User: What surface does this nanobody cover on its target, the Por secretion system C-terminal sorting domain from Chryseobacterium?

Target: MGTLGTSEISNEKKKKNTINIYPNPVKDILYIKSSNEVTKAEIYDTVGRVINSMGVKENTVNVSDLPKGNYLIKLFLKDKVSVQKFIKD

Starting nanobody: QVQLQESGGGLVQPGGSLRLSCAASGSGFADYDMGWYRQPPGKQREWVATITDDGFTFYADSVKGRFAISRDNAKNTVYLQMNDLKPEDTAVYYCNAERGLDDSWGQGTQVTVSS

Modelled complex:
Amino acid sequence: MGTLGTSEISNEKKKKNTINIYPNPVKDILYIKSSNEVTKAEIYDTVGRVINSMGVKENTVNVSDLPKGNYLIKLFLKDKVSVQKFIKD
Amino acid sequence: QVQLQESGGGLVQPGGSLRLSCAASGSGFADYDMGWYRQPPGKQREWVATITDDGFTFYADSVKGRFAISRDNAKNTVYLQMNDLKPEDTAVYYCNAERGLDDSWGQGTQVTVSS
């Protein structure tokens, strides 16, 4: 006897992509916690100029060479781009 | 949490222009980063543009120089001005709102660029 599932209703409301970066402020290594794989990161200054573009390795981004200040980081996922803010200490 | 409704899609000739709107309801619109995504026929959804809560803009290379994202916090609305449209811009366009762990999507509006 086959039974068809009815689980689709609760799972179709919204797809959640959760991304956190830490620590903030950061000194050397920015860690990325994400439910989806992050493959690339781009770092921008507060006037929108790209500072660095890099592949993401082990969910980390090395920011040790950045001057102290405020930055934006654009994180590339498979089907989404997320922009986060951080402070370099 | 916000709810999003896109509008402004339609049929347009190559080289033409359209402006998409995304109206938000709920609270806290000014705190969200807003974005536009598109899904071409038979393809995966792809990122188009983002505007941060404080007004920084970012664009996919394929639309840079042709599309402009903007927001009006008084009207709880984000816009996508699409100029010099090409057949490859044909897609369902989706509005996205993101704040920390919040990630909300609209229903989509169809844009068709056809000669």

Model: It covers a face of strands and nearby loops, where target Y44, L72, V81 and V83 offer hydrophobic surface among the positively charged K74, K80 and K85. All structures and binding outcomes here are predicted by a model, not measured. Numbering runs sequentially along each chain, without an antibody scheme.

User: What does the binder mutation F58I do?

Model: F58I makes a poorer predicted binder. In CDR2, F58 rests against target Y44, K74 and V83. The smaller isoleucine may fill that space less well in this sequence, but the variant has no reliable pose to confirm it.

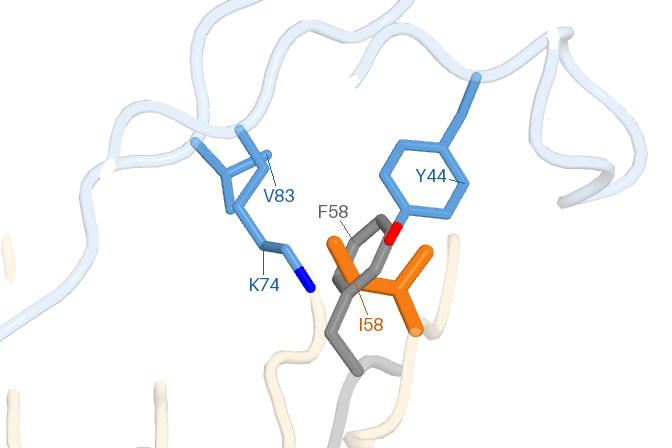
Binder F58I beside target Y44, K74 and V83, with the old side chain gray, the new one orange and target residues blue. Dashes in these pictures mark polar contacts in a single prediction; the discussion ignores those that don't recur across predictions.

User: And F58I together with F56Y and E98D?

Model: Computed binding goes up sharply, and this becomes the parent sequence. Binder I58 keeps the phenylalanine's partners, while Y56 holds target T46 and L72 and also reaches K85. In CDR3, the shorter D98 keeps the salt bridge to target K80 but drops a hydrogen bond to S82. Elsewhere, binder T50 gains contact with target V83, and binder R45 loses its salt bridge to target D79. Since F58I alone hurts, the gain seems to depend on its companions.

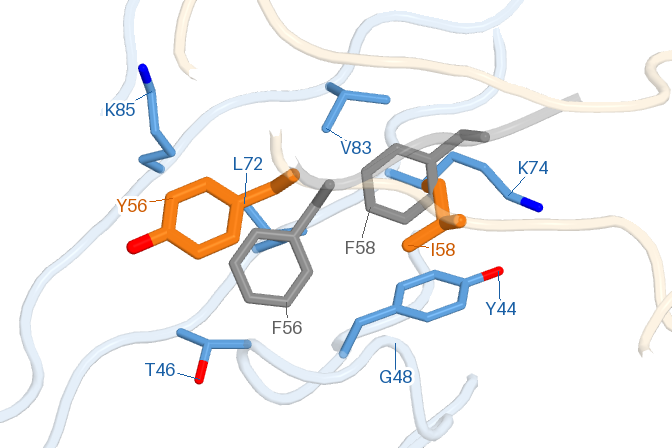
Binder F58I and F56Y among target Y44, T46, L72, K74, V83 and K85.

User: What about T50I, I58F and R99Y?

Model: Predicted binding is much weaker. The pose shifts: binder I50 touches target V81 as well as V83, F58 trades target K74 for L72, and Y99 only grazes target K16. Two larger side chains near V83 may crowd each other, though this round cannot separate the mutations.

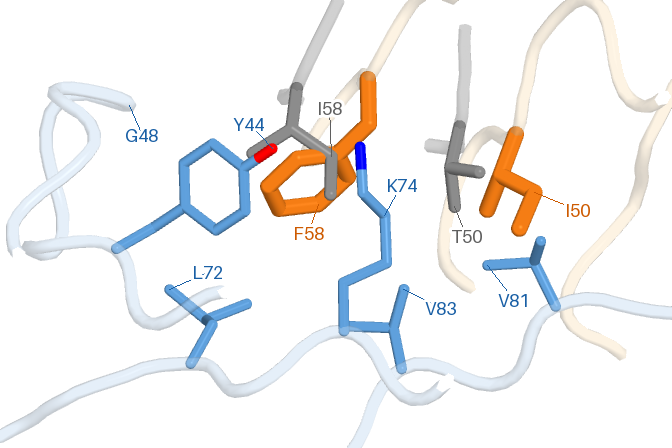
Binder I58F and T50I near target Y44, L72, K74, V81 and V83.

User: How do D54R and T57N fare?

Model: They come out far behind in the prediction. In the parent sequence, binder D54 forms a salt bridge with target K85, while T57 just brushes target G48. The variant cannot be placed reliably, but a positive arginine facing lysine is the likelier problem.

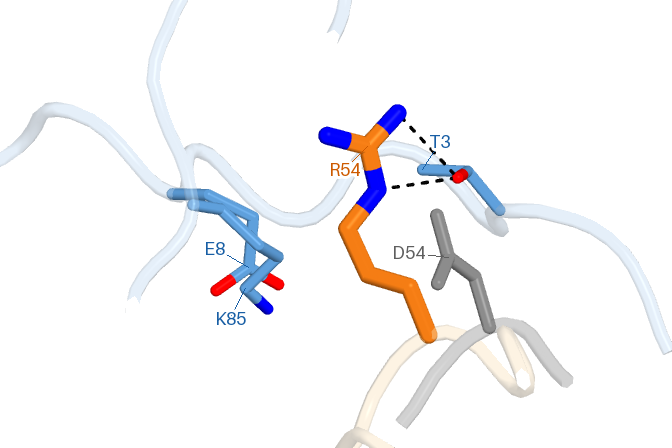
Binder D54R with target T3, E8 and K85.

User: What happens with D103T?

Model: Computed binding drops steeply. Binder D103, in CDR3, lies against target K80 and pairs with its charge. Neutral threonine cannot make that salt bridge, which probably explains why no dependable pose emerges.

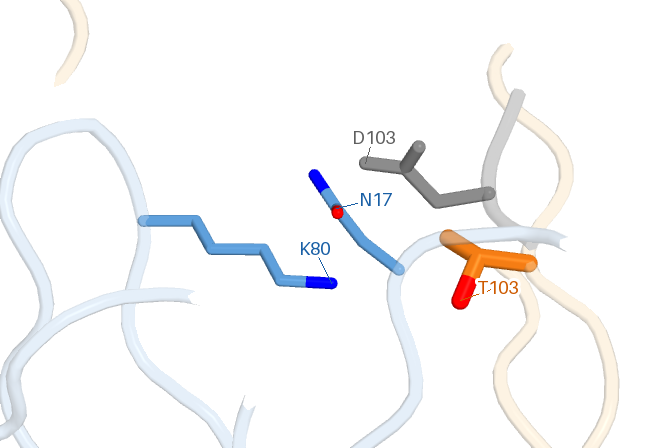
Binder D103T beside target N17 and K80.

User: Take T57S, D98Q and L101Y next.

Model: That is a much poorer predicted binder. Binder Q98 only skims target K80 and V81, giving up the salt bridge. Y101 keeps the leucine's contacts with target K15 and T18 but loses K16, and S57 stays marginal. The lost charge is a plausible cause, though it is not isolated.

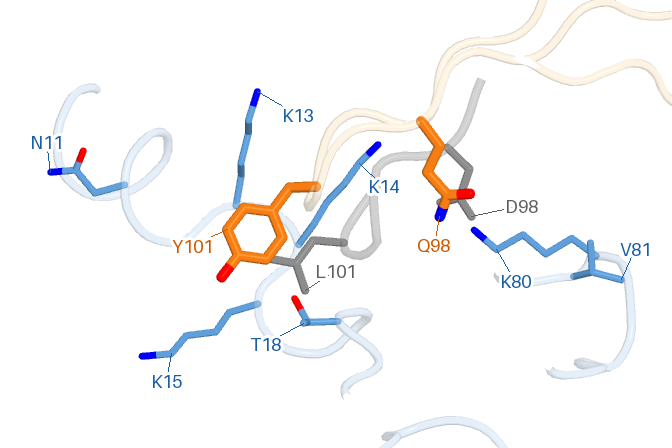
Binder L101Y and D98Q near target K15, T18, K80 and V81.

User: And Y56E, D98L and D103I?

Model: Predicted binding is far weaker, with no trustworthy pose. Both binder aspartates that pair with target K80 turn hydrophobic, and a charged glutamate replaces the ring lying on target T46, L72 and K85. Any of these could contribute.

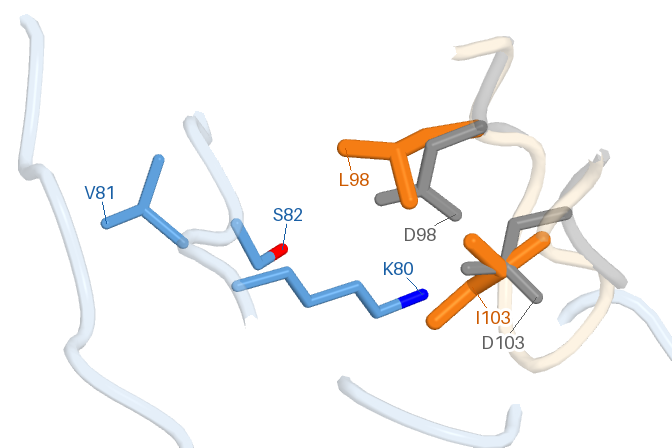
Binder D98L and D103I by target K80, V81 and S82, with the variant laid onto the parent's pose.

User: What do T50S and L101N change?

Model: Computed binding stays about level, so the parent sequence stands. Binder S50 still meets target V83, while N101 touches target K16, N17 and T18 only lightly. New hydrogen bonds, including binder D98 to target S82 and binder G100 to the target I19 backbone, may offset the lost leucine packing.

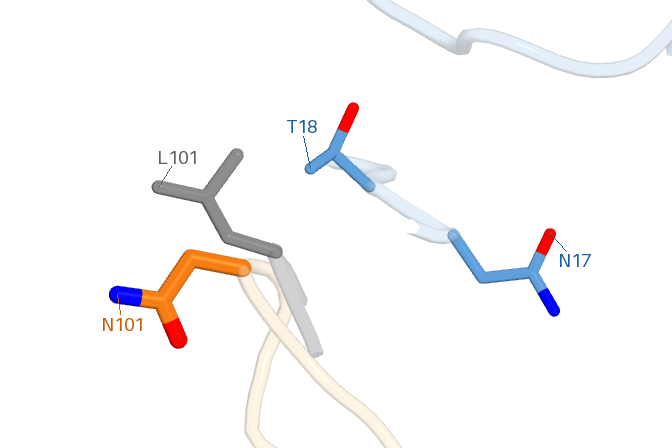
Binder L101N near target N17 and T18, with the old binder laid onto the new pose.

User: How about L101D?

Model: It comes out roughly even in the prediction and is not kept. Of the leucine's target partners, K15, K16 and T18, aspartate retains only K15. Hydrophobic packing here appears dispensable.

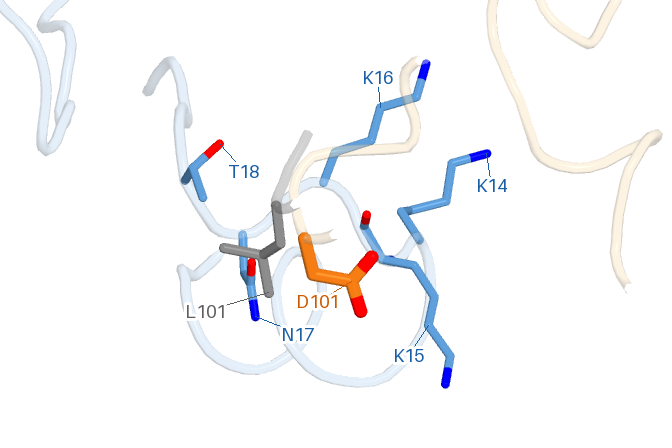
Binder L101D beside target K14, K15, K16, N17 and T18.

User: And R99Y by itself?

Model: Predicted binding is essentially unchanged, and R99 stays. That CDR3 arginine has no consistent partner, and tyrosine merely brushes target T18, so little seems gained or lost.

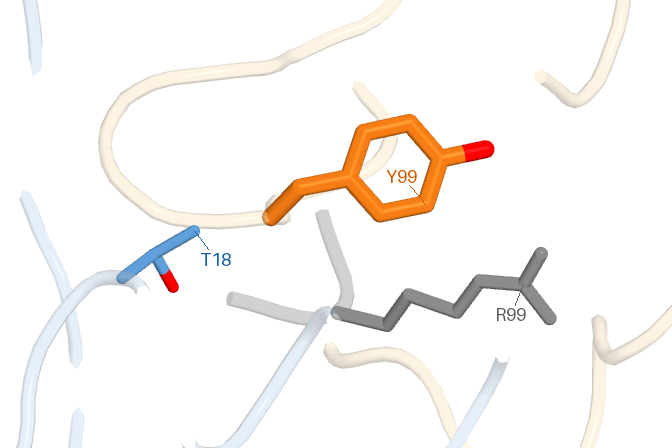
Binder R99Y near target T18.

User: What does I58L do?

Model: The variant is about as good a predicted binder, and I58 remains. Leucine keeps target Y44 and V83, exchanging K74 for G48 and L72. Either branched hydrophobic side chain seems to suit this patch.

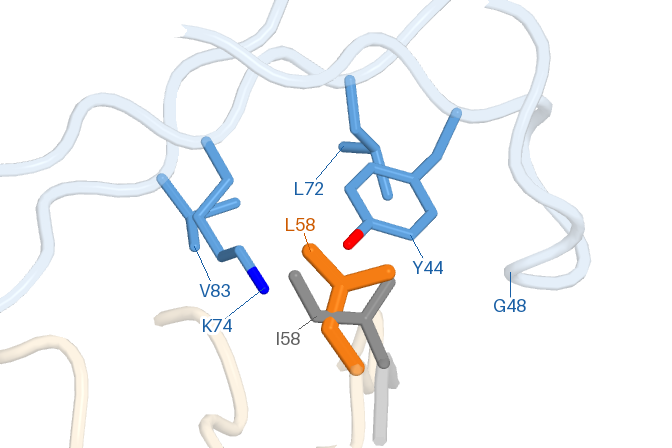
Binder I58L among target Y44, G48, L72, K74 and V83.

User: What about T50Y, D98Y and R99V?

Model: Computed binding falls a long way, and the pose is uncertain. Binder Y98 cannot form the salt bridge with target K80, and Y50 may be too bulky where threonine meets target V83. Valine replaces an arginine with no steady contact to lose.

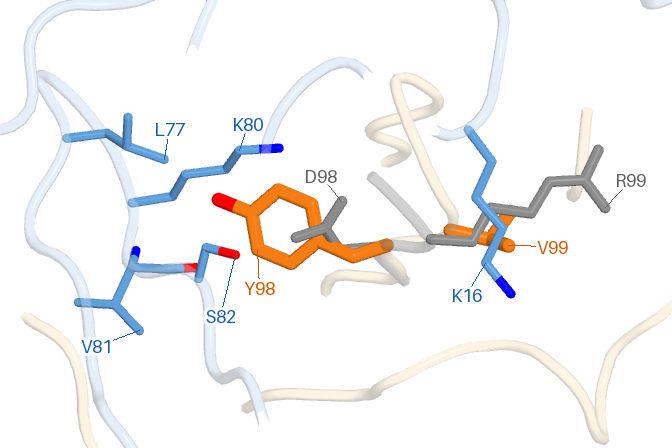
Binder D98Y and R99V near target K16, K80, V81 and S82, with the variant laid onto the parent's pose.

User: How do Y56F and I58Q compare?

Model: They finish far behind in the prediction, without a credible pose. Binder position 56, beside target T46, L72 and K85, loses its hydroxyl, and polar glutamine replaces the isoleucine on target Y44, K74 and V83. Either could matter.

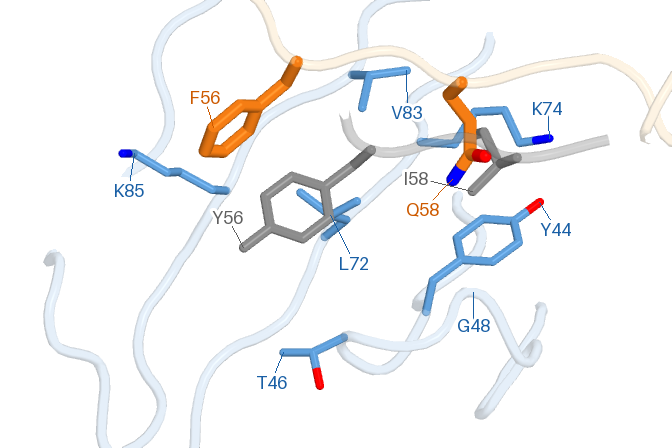
Binder I58Q and Y56F among target Y44, T46, L72, K74, V83 and K85.

User: And I58F alone?

Model: Predicted binding is much weaker. The ring keeps the isoleucine's partners and adds target L72, yet binder T50 loses target V83 to T52, and binder Y56 loses target K85. Phenylalanine is preferred in the starting sequence but seems to unsettle its neighbours here, so the best fit depends on context.

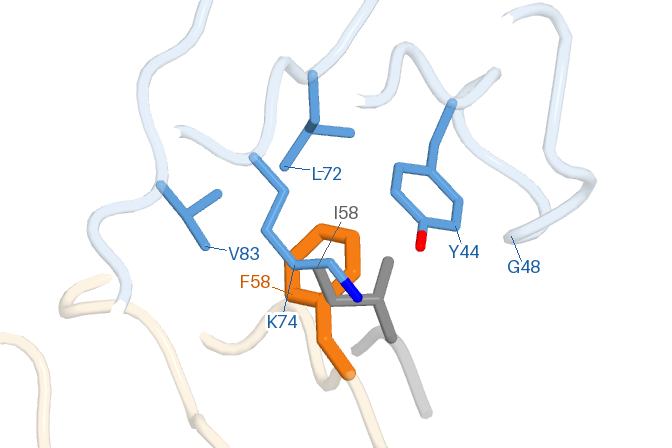
Binder I58F among target Y44, G48, L72, K74 and V83.

User: What happens with R99L and L101D?

Model: Computed binding rises greatly, giving a new parent sequence. Binder L99 lightly touches target K16, N17, T18 and K80, while D101 now hydrogen-bonds to target T18, S35 and N36. Binder D98 gains a bond to target N17, and in CDR1, D31 and Y32 meet target K14 and K16 respectively. L101D alone makes little difference, so removing arginine may let CDR3 settle near these lysines, but R99L is untested alone.

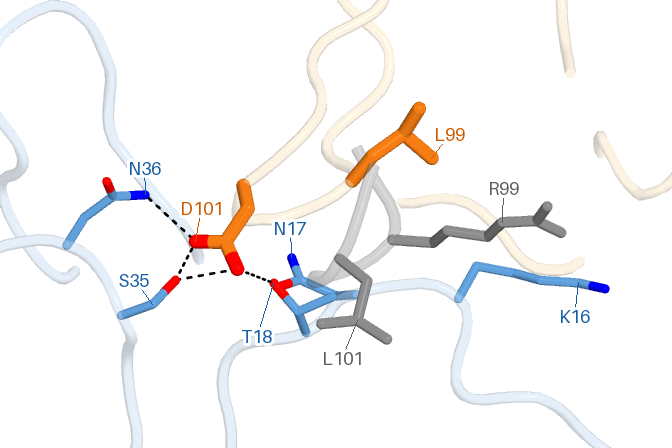
Binder L101D and R99L near target K16, N17, T18, S35 and N36, with the old binder laid onto the new pose.

User: And Y32L?

Model: It is a better predicted binder and becomes the parent sequence. Binder Y32 leans on target K16, whereas leucine hardly reaches it, and binder D31 loses target K14. These contacts do not explain the gain.

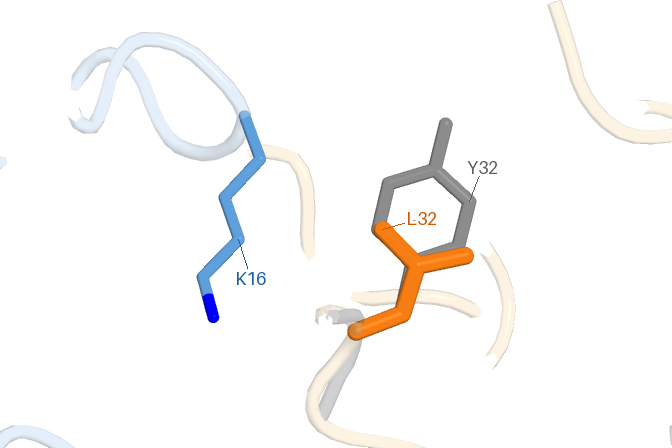
Binder Y32L beside target K16.

User: What about L32Y, D98N and L99Y?

Model: The variant falls far behind in the prediction, with no settled pose. In the parent sequence, binder D98 pairs with target K80 and hydrogen-bonds to N17, S82 and the V83 backbone, while binder L99 bonds through its backbone to target T18. Asparagine keeps the shape but removes the charge, a likely cost, though L32Y also undoes the previous gain and L99Y adds bulk.

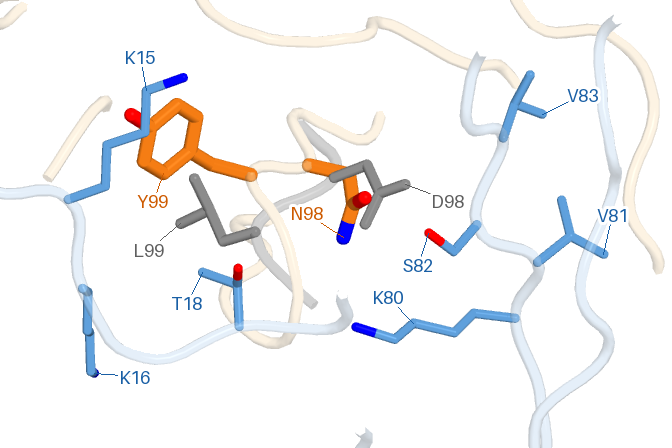
Binder D98N and L99Y near target K16, T18, K80, S82 and V83.

User: Which design is best overall?

Model: The one carrying Y32L, F56Y, F58I, E98D, R99L and L101D. Its predicted binding is far stronger than the start's, and its modelled interface is confident.

Final nanobody: QVQLQESGGGLVQPGGSLRLSCAASGSGFADLDMGWYRQPPGKQREWVATITDDGYTIYADSVKGRFAISRDNAKNTVYLQMNDLKPEDTAVYYCNADLGDDDSWGQGTQVTVSS

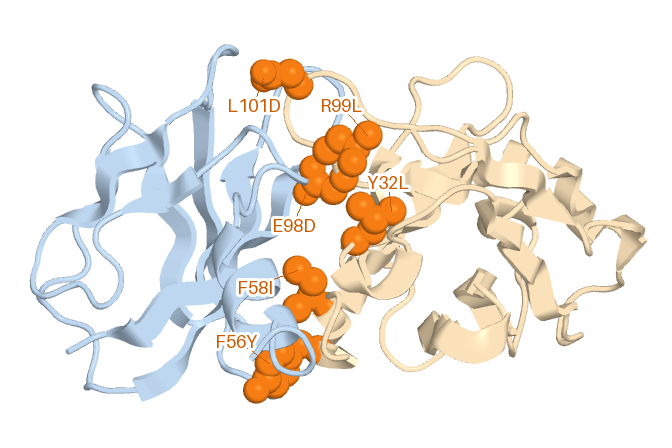
The whole final complex, with the target pale blue, the binder pale orange and side chains that differ from the start as orange spheres.

User: So what does this target want from a binder?

Model: The predictions favor acidic side chains facing its lysines: binder D98 and D103 at target K80, and binder D53 and D54 at target K85. Between them, they favor binder Y56 on target T46 and L72, isoleucine or leucine at 58 on target Y44 and V83, and a small residue at 50. Framework Y37 and W47, never varied, cover target K80, K74 and V81. Binder L99 with D101 suits the target loops around T18 and N36, and leucine is preferred to tyrosine at 32.

They disfavor losing the charge at binder 103 and, judging from combined mutations, at 54 or 98. Also best avoided are bulk at 50, a polar residue at 58, and phenylalanine at 58 once Y56 and D98 are in place.